# Fitting a nanobody to a copper(I)-binding protein

The target is a copper(I)-binding protein, and the sequence shown may be one domain of it. The binding site is a methionine-rich surface of β-strands and their adjoining loops.

Target sequence: MNRVLRTALAAAILIVTPAFAHNGVVHLGPLNISVPFTRATLPNAPVGGGFFTVENTGTEADRLVSASSSVAKDIQIHSMAMEGDVMKMRELPDGLEIPAGETVVLSPGGFHLMFMGLNQAFVEGETVTVTLTFEKAGTVDVVLPVMTSAADAPAASEHAH

Starting nanobody (VHH): EVQLVESGGGVVQPGGSLRLSCAASGFTVLGYLLYWYRQAAGIERELIASIDPLDYIYYVDSVKGRFTISRDNSENTMYLQMNSLRAEDTGLYYCAKAKDPYDVDEVSEEDFAYWGQGTLVTVSS

Here is the predicted structure of the unmutated complex.
Amino acid sequence: MNRVLRTALAAAILIVTPAFAHNGVVHLGPLNISVPFTRATLPNAPVGGGFFTVENTGTEADRLVSASSSVAKDIQIHSMAMEGDVMKMRELPDGLEIPAGETVVLSPGGFHLMFMGLNQAFVEGETVTVTLTFEKAGTVDVVLPVMTSAADAPAASEHAH
Amino acid sequence: EVQLVESGGGVVQPGGSLRLSCAASGFTVLGYLLYWYRQAAGIERELIASIDPLDYIYYVDSVKGRFTISRDNSENTMYLQMNSLRAEDTGLYYCAKAKDPYDVDEVSEEDFAYWGQGTLVTVSS
Repeated sequence: MNRVLRTALAAAILIVTPAFAHNGVVHLGPLNISVPFTRATLPNAPVGGGFFTVENTGTEADRLVSASSSVAKDIQIHSMAMEGDVMKMRELPDGLEIPAGETVVLSPGGFHLMFMGLNQAFVEGETVTVTLTFEKAGTVDVVLPVMTSAADAPAASEHAH
Repeated sequence: EVQLVESGGGVVQPGGSLRLSCAASGFTVLGYLLYWYRQAAGIERELIASIDPLDYIYYVDSVKGRFTISRDNSENTMYLQMNSLRAEDTGLYYCAKAKDPYDVDEVSEEDFAYWGQGTLVTVSS
């Protein structure tokens, strides 16, 4: 008999990748998340960073309230700024507001994610995935390319859209 | 106990170079916001460079391109390489560590950091 397995019709398989953006921009409701990156760390570094830009095209303010990743035990949201003659870094325990119609930048030396208790080094050329939770827009995964330890932006990306 | 010990200061001609060291104990230099300050006679202490746990580096404009901050985990030491020194770079150089990796200012404003005792740099023409 022919028992050639037509079971081969199992080809109808899913393809489920809605999470990843086109043109390097991740969309979550009225929020557009762009310019994601992190910096490479030394082996045994205690912390790592997370950086990206959030544009709120909506009519209501939102708030980045938490973040998580499998590469760290905890993630805090921080601000860093020069205050007088002192460079200060502070945790934002209530999260980071994203005002309606505005763009908020997380970058080295400014607002940023601090990955705490790393279970692996961040290696240039690899990626780190972080899950962001916004108070109104909800939850989304963002992929952070690992750049050099001195990077201020992703590599010359041209997904300028 | 957090301790910071500066060394490497000395007398140098204009245009010369010095490398300052900040040997740390009681913490590791990778995990914290660290600073270099300097103080000329009769003037308030000024921030000249900082490096944070994520390797963000700040320099005051007057030293950009001439000074380089770095750190070495294996020696648990922060460095300041000072090139093209000028008379106005003369002063007492301090390293400092923010009291919290995330710097909470619940304490007094001037009590934001642990300080070394300083190392003197004299640029004499």

All structures and binding effects described here are predicted, not measured. Numbering runs sequentially along each chain and follows no antibody scheme. Each mutant is built from and compared with the incumbent, the best design so far. Residues belong to the nanobody unless marked as the target's.

## The strand around target V86 and M87

What does an added hydroxyl, F112→Y, do where a CDR3 phenylalanine rests against target V86?

It is expected to enhance affinity, and the mutant becomes the incumbent. Tyrosine keeps that contact, while D103 loses a backbone hydrogen bond with target M89. These contacts do not explain the gain.

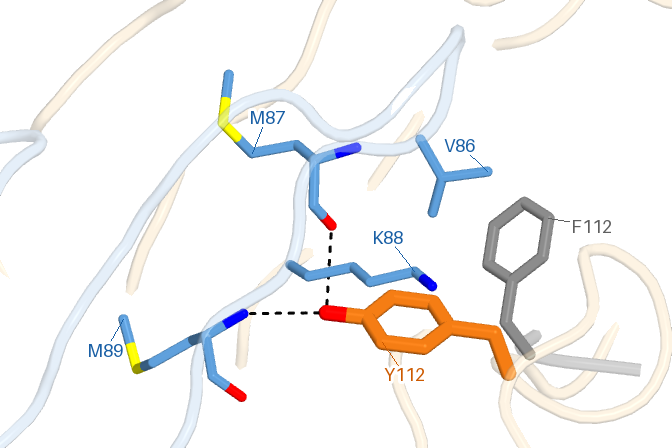
F112→Y beside target V86, M87, K88 and M89, with the old side chain gray, the new one orange and target residues blue. Dashes in these pictures mark polar contacts in a single prediction; the description keeps to bonds found in a majority of the models.

In CDR1, Y35 lies against target M87 and hydrogen-bonds to its backbone. What follows from Y35→V?

The change is predicted to be very damaging and is dropped. No reliable binding arrangement emerges, probably because valine has neither the ring's reach nor its hydroxyl.

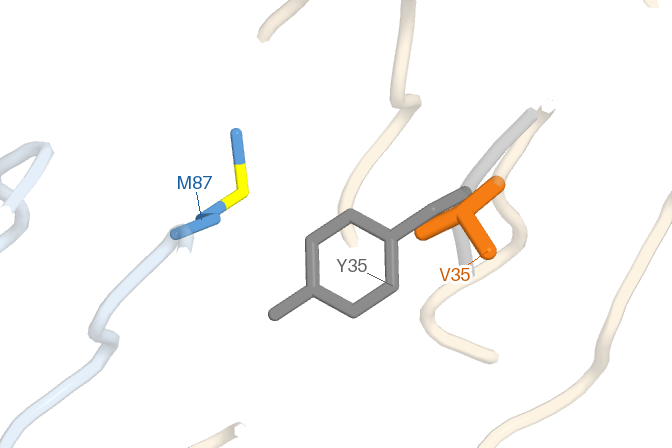
Y35→V near target M87.

## CDR2 and its neighbours

The backbone of D55 hydrogen-bonds to target R39, Y56 contacts target M80, P108 and G109, and P101 in CDR3 grazes target M89, R90 and E91. How do D55→P, Y56→T and P101→N fare together?

They are expected to reduce affinity, so the incumbent stays. P55 keeps its bond, T56 touches only target G109 and bonds to its backbone, and N101 finds no lasting partner. The nanobody shifts, separating L54 from target R39, G48 and G49. Looser CDR2 packing may be responsible, though no single change can be blamed.

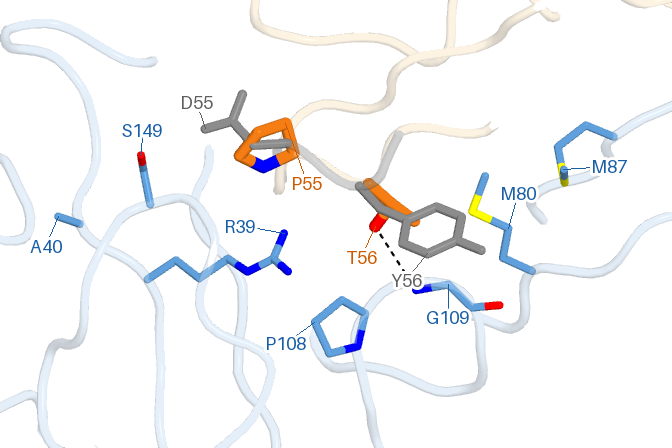
Y56→T and D55→P among target R39, M80, M87, P108 and G109.

L33 in CDR1 touches target M80 and M87, Y58 in CDR2 touches target M82 and M87, and V107 in CDR3 has no regular partner. What comes of combining L33→F, Y58→K and V107→S?

The set is expected to hurt badly and is discarded. The mutant cannot be placed on the target with confidence. Extra bulk or charge among the methionines could be the cause.

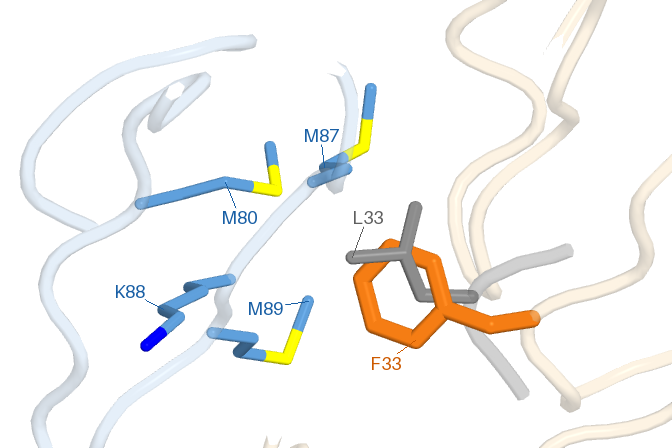
L33→F beside target M80, M87, K88 and M89.

S50 in CDR2 only brushes target M87, while E106 and A113 in CDR3 make no consistent contact. What is the effect of S50→V, E106→L and A113→L?

The trio is predicted to be advantageous and is carried forward. V50 settles against target M87, L113 meets target V86, and L106 skims target R90. Y35 also gains target V86, while L33 trades target M80 and M87 for M89. Fuller burial of a hydrophobic patch is a plausible reason, but the credit cannot be divided.

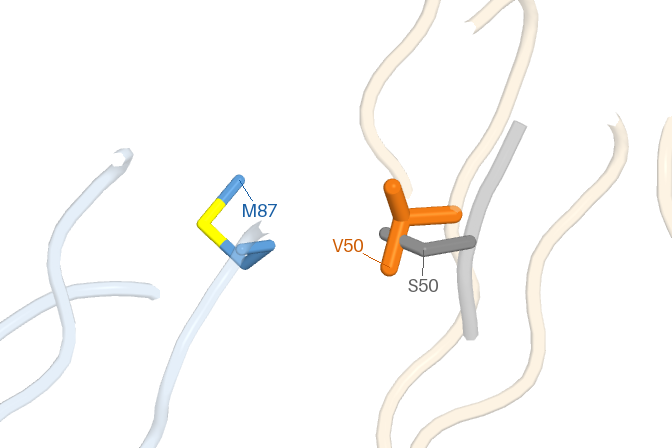
S50→V next to target M87.

## CDR3 and the surface around target R90

D100 has no persistent contact with the target. Does reversing its charge with D100→R matter?

The reversal is expected to help, and R100 joins the incumbent. Arginine has no steady partner either, but Y102 now touches and hydrogen-bonds to target Q76, and Y56 reaches target M87. The benefit may be indirect, through the shape of the loop.

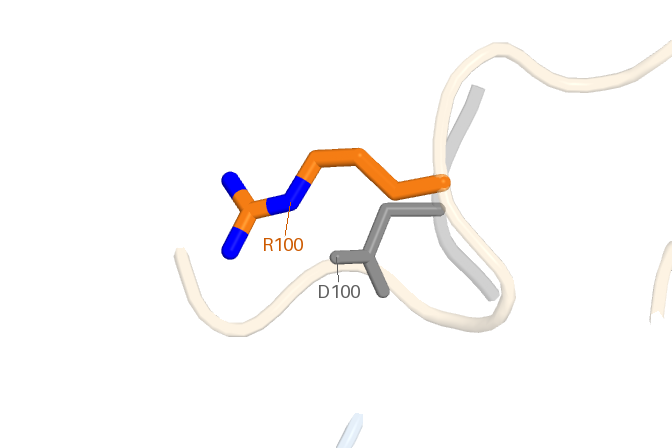
D100→R, with no target residue near enough to draw.

P53 in CDR2 lightly touches target V47 and M89, S108 hydrogen-bonds to target R90, and L113 sits on target V86. What happens with P53→G, S108→F and L113→M?

Together they are expected to reduce affinity sharply, and none is kept. The model finds no dependable placement. A more flexible CDR2 or a bulky ring at a polar contact might contribute.

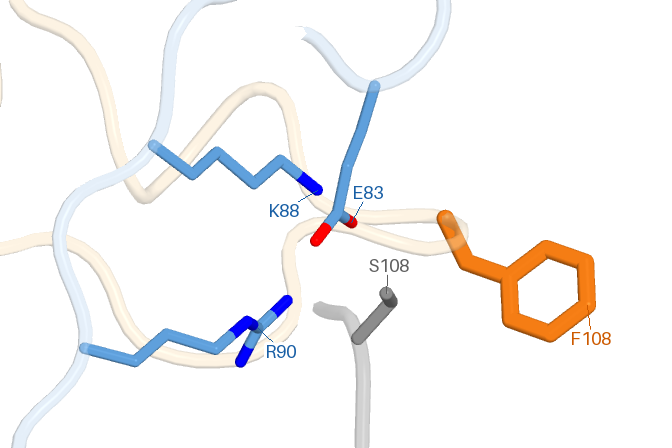
S108→F near target E83, K88 and R90, with the mutant overlaid on the earlier design's pose.

D105 hydrogen-bonds through its backbone to target R90. How does the neutral replacement D105→T compare?

It is predicted to be tolerated, with no clear gain, so D105 stays. Threonine makes only glancing contact with target R90, which suggests that the bond contributes little.

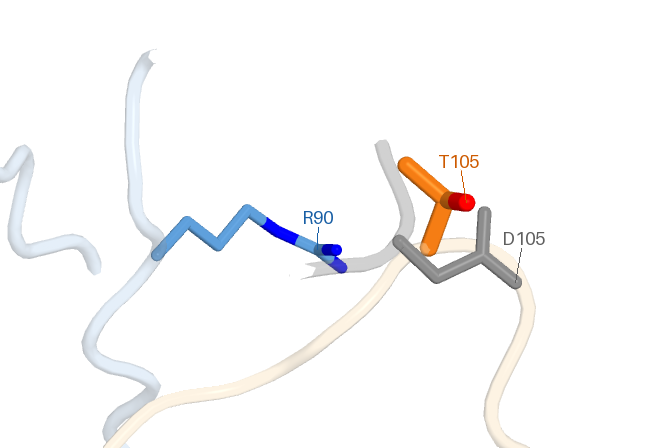
D105→T beside target R90.

And D105→E, which lengthens the acid at that same contact with target R90?

Affinity is expected to stay about level, and the incumbent stands. E105 keeps the backbone bond, although Y56 slips off target M87. The side chain at 105 seems to matter little.

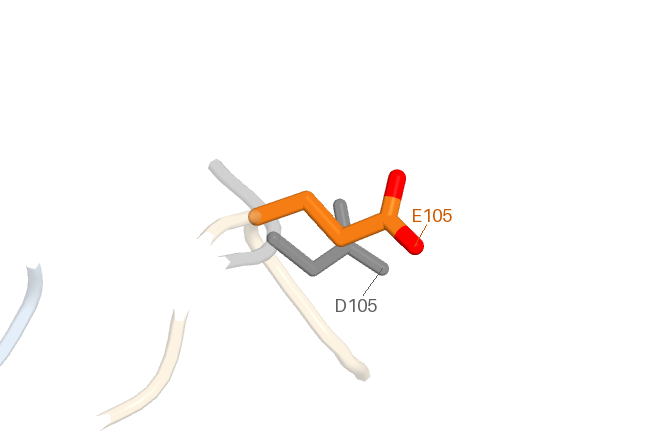
D105→E, with no target residue within drawing range.

## CDR1, CDR2 and the methionine-rich face

Y56 now spans target M80, M87, P108 and G109. What does the flexible side chain of Y56→M do here?

It is expected to hurt considerably and is rejected. Methionine retains only target M80 and G109. Elsewhere D103 gains packing against target R90, but L47 loses it with target D85 and L54 with target F51. A broad ring probably bridges this patch better than a thin chain.

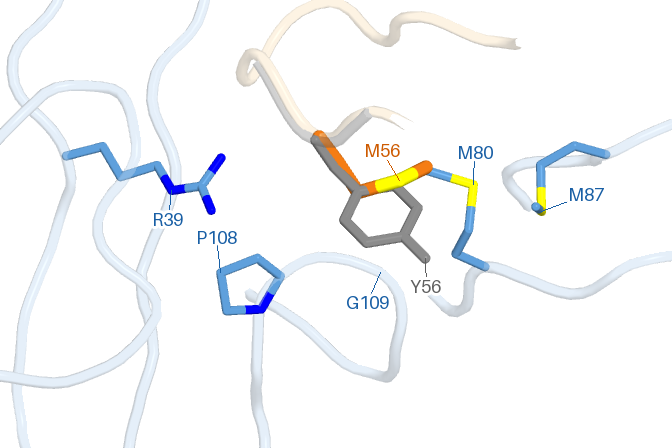
Y56→M among target R39, M80, M87, P108 and G109.

L30 touches target L42 and P46. L54 nestles among target V47, G48, G49, F51, H112 and M114, its backbone bonded to target R39. With Y56 on its usual patch, what results from L30→M, L54→T and Y56→H?

The combination is predicted to be highly damaging and is set aside. M30 adds target A45, but T54 keeps only target G48 and M114. H56 bonds to the backbone of target G109 while losing both methionines. The smaller, more polar CDR2 residues probably leave the surface underfilled.

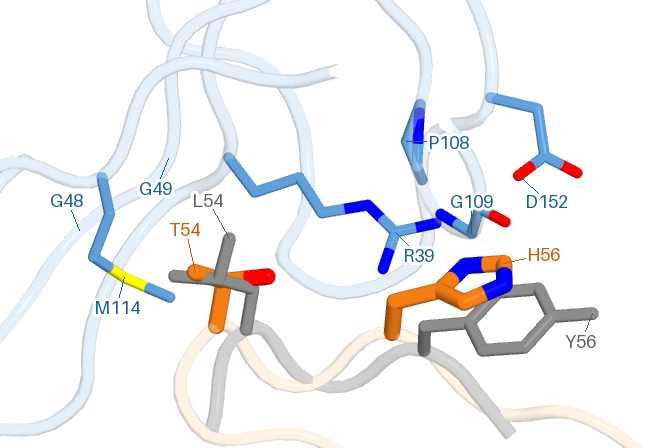
L54→T and Y56→H with target R39, G48, G49, P108, G109 and M114.

Y35 covers target V86 and M87 and still bonds to the latter's backbone. How does Y35→K, another hydrogen-bond donor, perform?

Lysine is expected to reduce affinity greatly, so tyrosine remains. K35 lies near the similarly charged target K88, the nanobody shifts, and framework Y37 loses its bond to target D85. Repulsion may compound the loss of the ring, which valine also lacked.

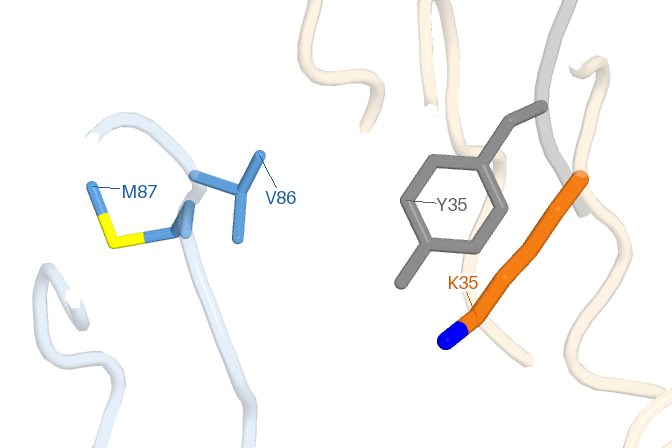
Y35→K beside target V86 and M87.

D52 is tucked against target M80 and M89. What if D52→Y puts an aromatic ring there?

This change is predicted to be severely damaging and is not adopted. The nanobody takes up a different position, with Y52 against target P46 and V47. The original space is probably too small for the ring.

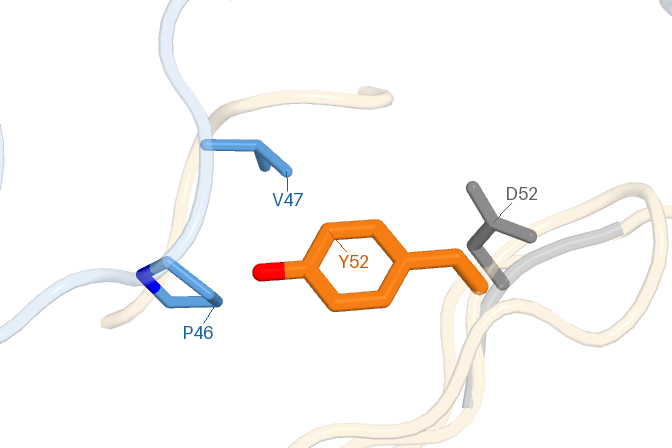
D52→Y with target P46 and V47, the old binder overlaid on the new pose.

## The flanks at target R90 and P108

S108 in CDR3 hydrogen-bonds to target R90. What does S108→D do by placing an acid near that arginine?

The acid is predicted to be tolerated without benefit, and serine is retained. D108 forms no stable contact, D103 loses its salt bridge to target R90, and Y56 leaves target M87. These contacts appear dispensable here.

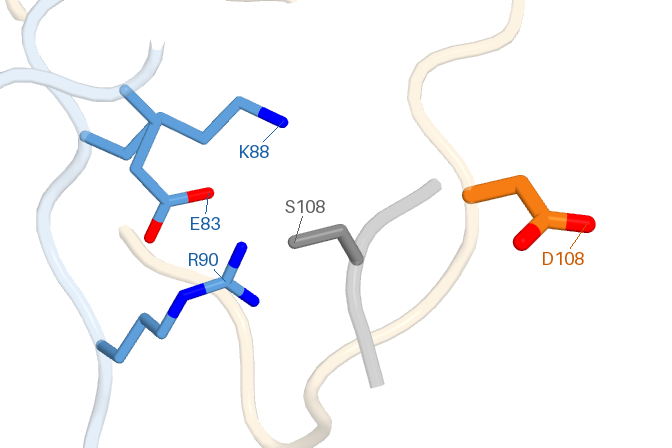
S108→D near target E83, K88 and R90.

In CDR2, how does the branched hydrophobe of Y56→L compare with tyrosine on target M80, M87, P108 and G109?

It is expected to hurt substantially, leaving the incumbent in place. Leucine holds target P108 and G109 but misses both methionines. L30 also loses target L42, and D103 its backbone bond with target E91. As with methionine, hydrophobicity alone seems insufficient.

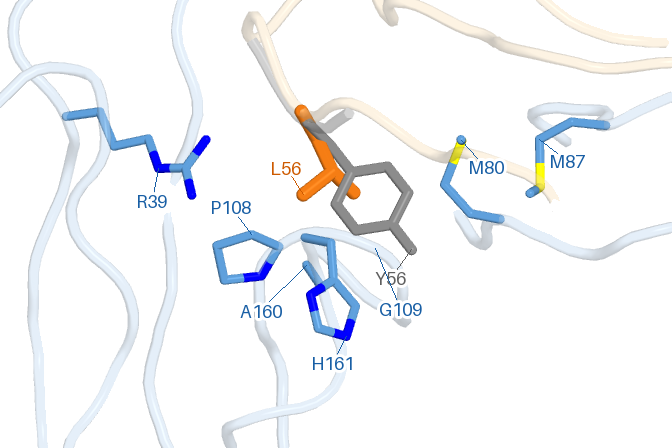
Y56→L among target R39, M80, M87, P108 and G109.

L30 leans on target L42 and P46, Y56 bridges the target's methionines and P108–G109 loop, and D105 bonds to target R90. Where do L30→K, Y56→D and D105→T lead?

They are expected to reduce affinity steeply and are dropped. No convincing complex is predicted. Since D105→T was tolerated alone, suspicion falls on the charges introduced at hydrophobic contacts.

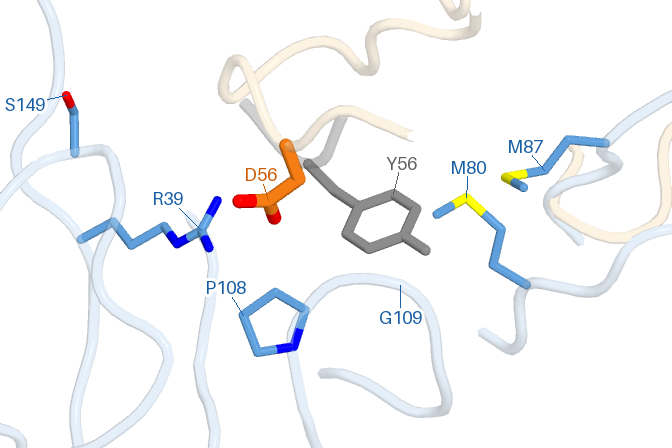
Y56→D near target M80, M87, P108 and G109, with the mutant overlaid on the earlier design's pose.

Y58 rests on target M82 and M87, while Y56 and D105 hold the contacts just described. What is the joint effect of Y56→L, Y58→R and D105→E?

It is predicted to be strongly damaging, and the incumbent holds. The nanobody shifts and L56 again misses the methionines. R58 gives up target M82 but bonds to the backbone of target G109, and E105 merely brushes target K88 and R90. Y56→L, costly alone, could account for the result.

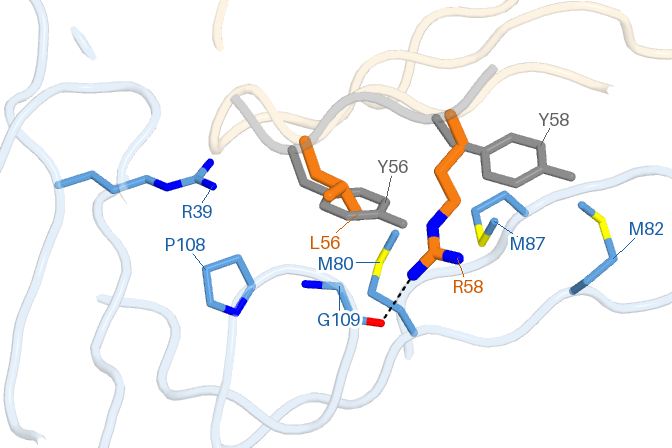
Y56→L and Y58→R with target M80, M82, M87, P108 and G109.

Y58 contacts target M82 and M87, S108 bonds to target R90, and Y112 now lies along target K88. How do Y58→R, S108→R and Y112→D turn out?

These changes are expected to hurt a great deal and are not kept. D112 forms a salt bridge with target K88, but R58 retains only target M87 and R108 has no fixed partner. L33 loses target M89, L54 loses target F51, and D103 its salt bridge to target R90. The new ion pair apparently cannot offset those losses.

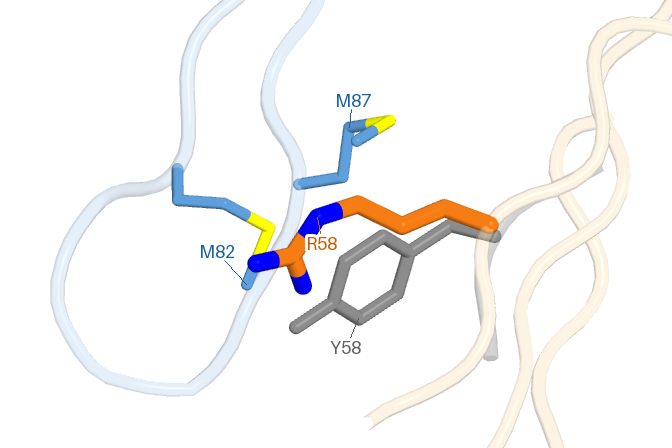
Y58→R beside target M82 and M87.

## The whole interface

The best design carries F112→Y, S50→V, E106→L, A113→L and D100→R. Together they are expected to enhance affinity greatly over the start, and the interface is modelled with confidence.

Final nanobody: EVQLVESGGGVVQPGGSLRLSCAASGFTVLGYLLYWYRQAAGIERELIAVIDPLDYIYYVDSVKGRFTISRDNSENTMYLQMNSLRAEDTGLYYCAKAKRPYDVDLVSEEDYLYWGQGTLVTVSS

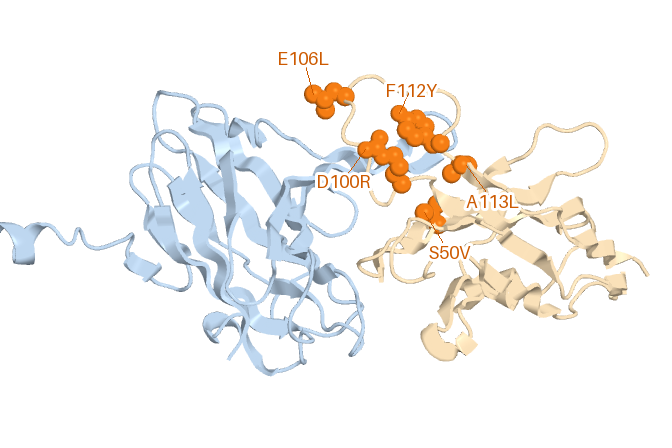
The final complex, with the target pale blue, the nanobody pale orange and side chains that differ from the start as orange spheres.

The predictions favor broad packing over the target's methionines, secured by hydrogen bonds to its backbone. The clearest preferences are tyrosine at 35, for target V86 and M87, and tyrosine at 56, to reach from target M80 to P108. Position 52 favors compact aspartate over a large ring.

Evidence from combined changes is less direct. It supports leucine at 54 near target F51 and M114, tyrosine at 58 on target M82, and hydrophobic residues at 50 and 113 beside target M87 and V86. In CDR3, Y112 and R100 are favored for less obvious reasons, while 105 and 108 accept the polar replacements tried singly.

The predictions argue against replacing the rings at 35 and 56, adding bulk at 52, or trading hydrophobic coverage for charge, even when a new hydrogen bond or salt bridge comes with it.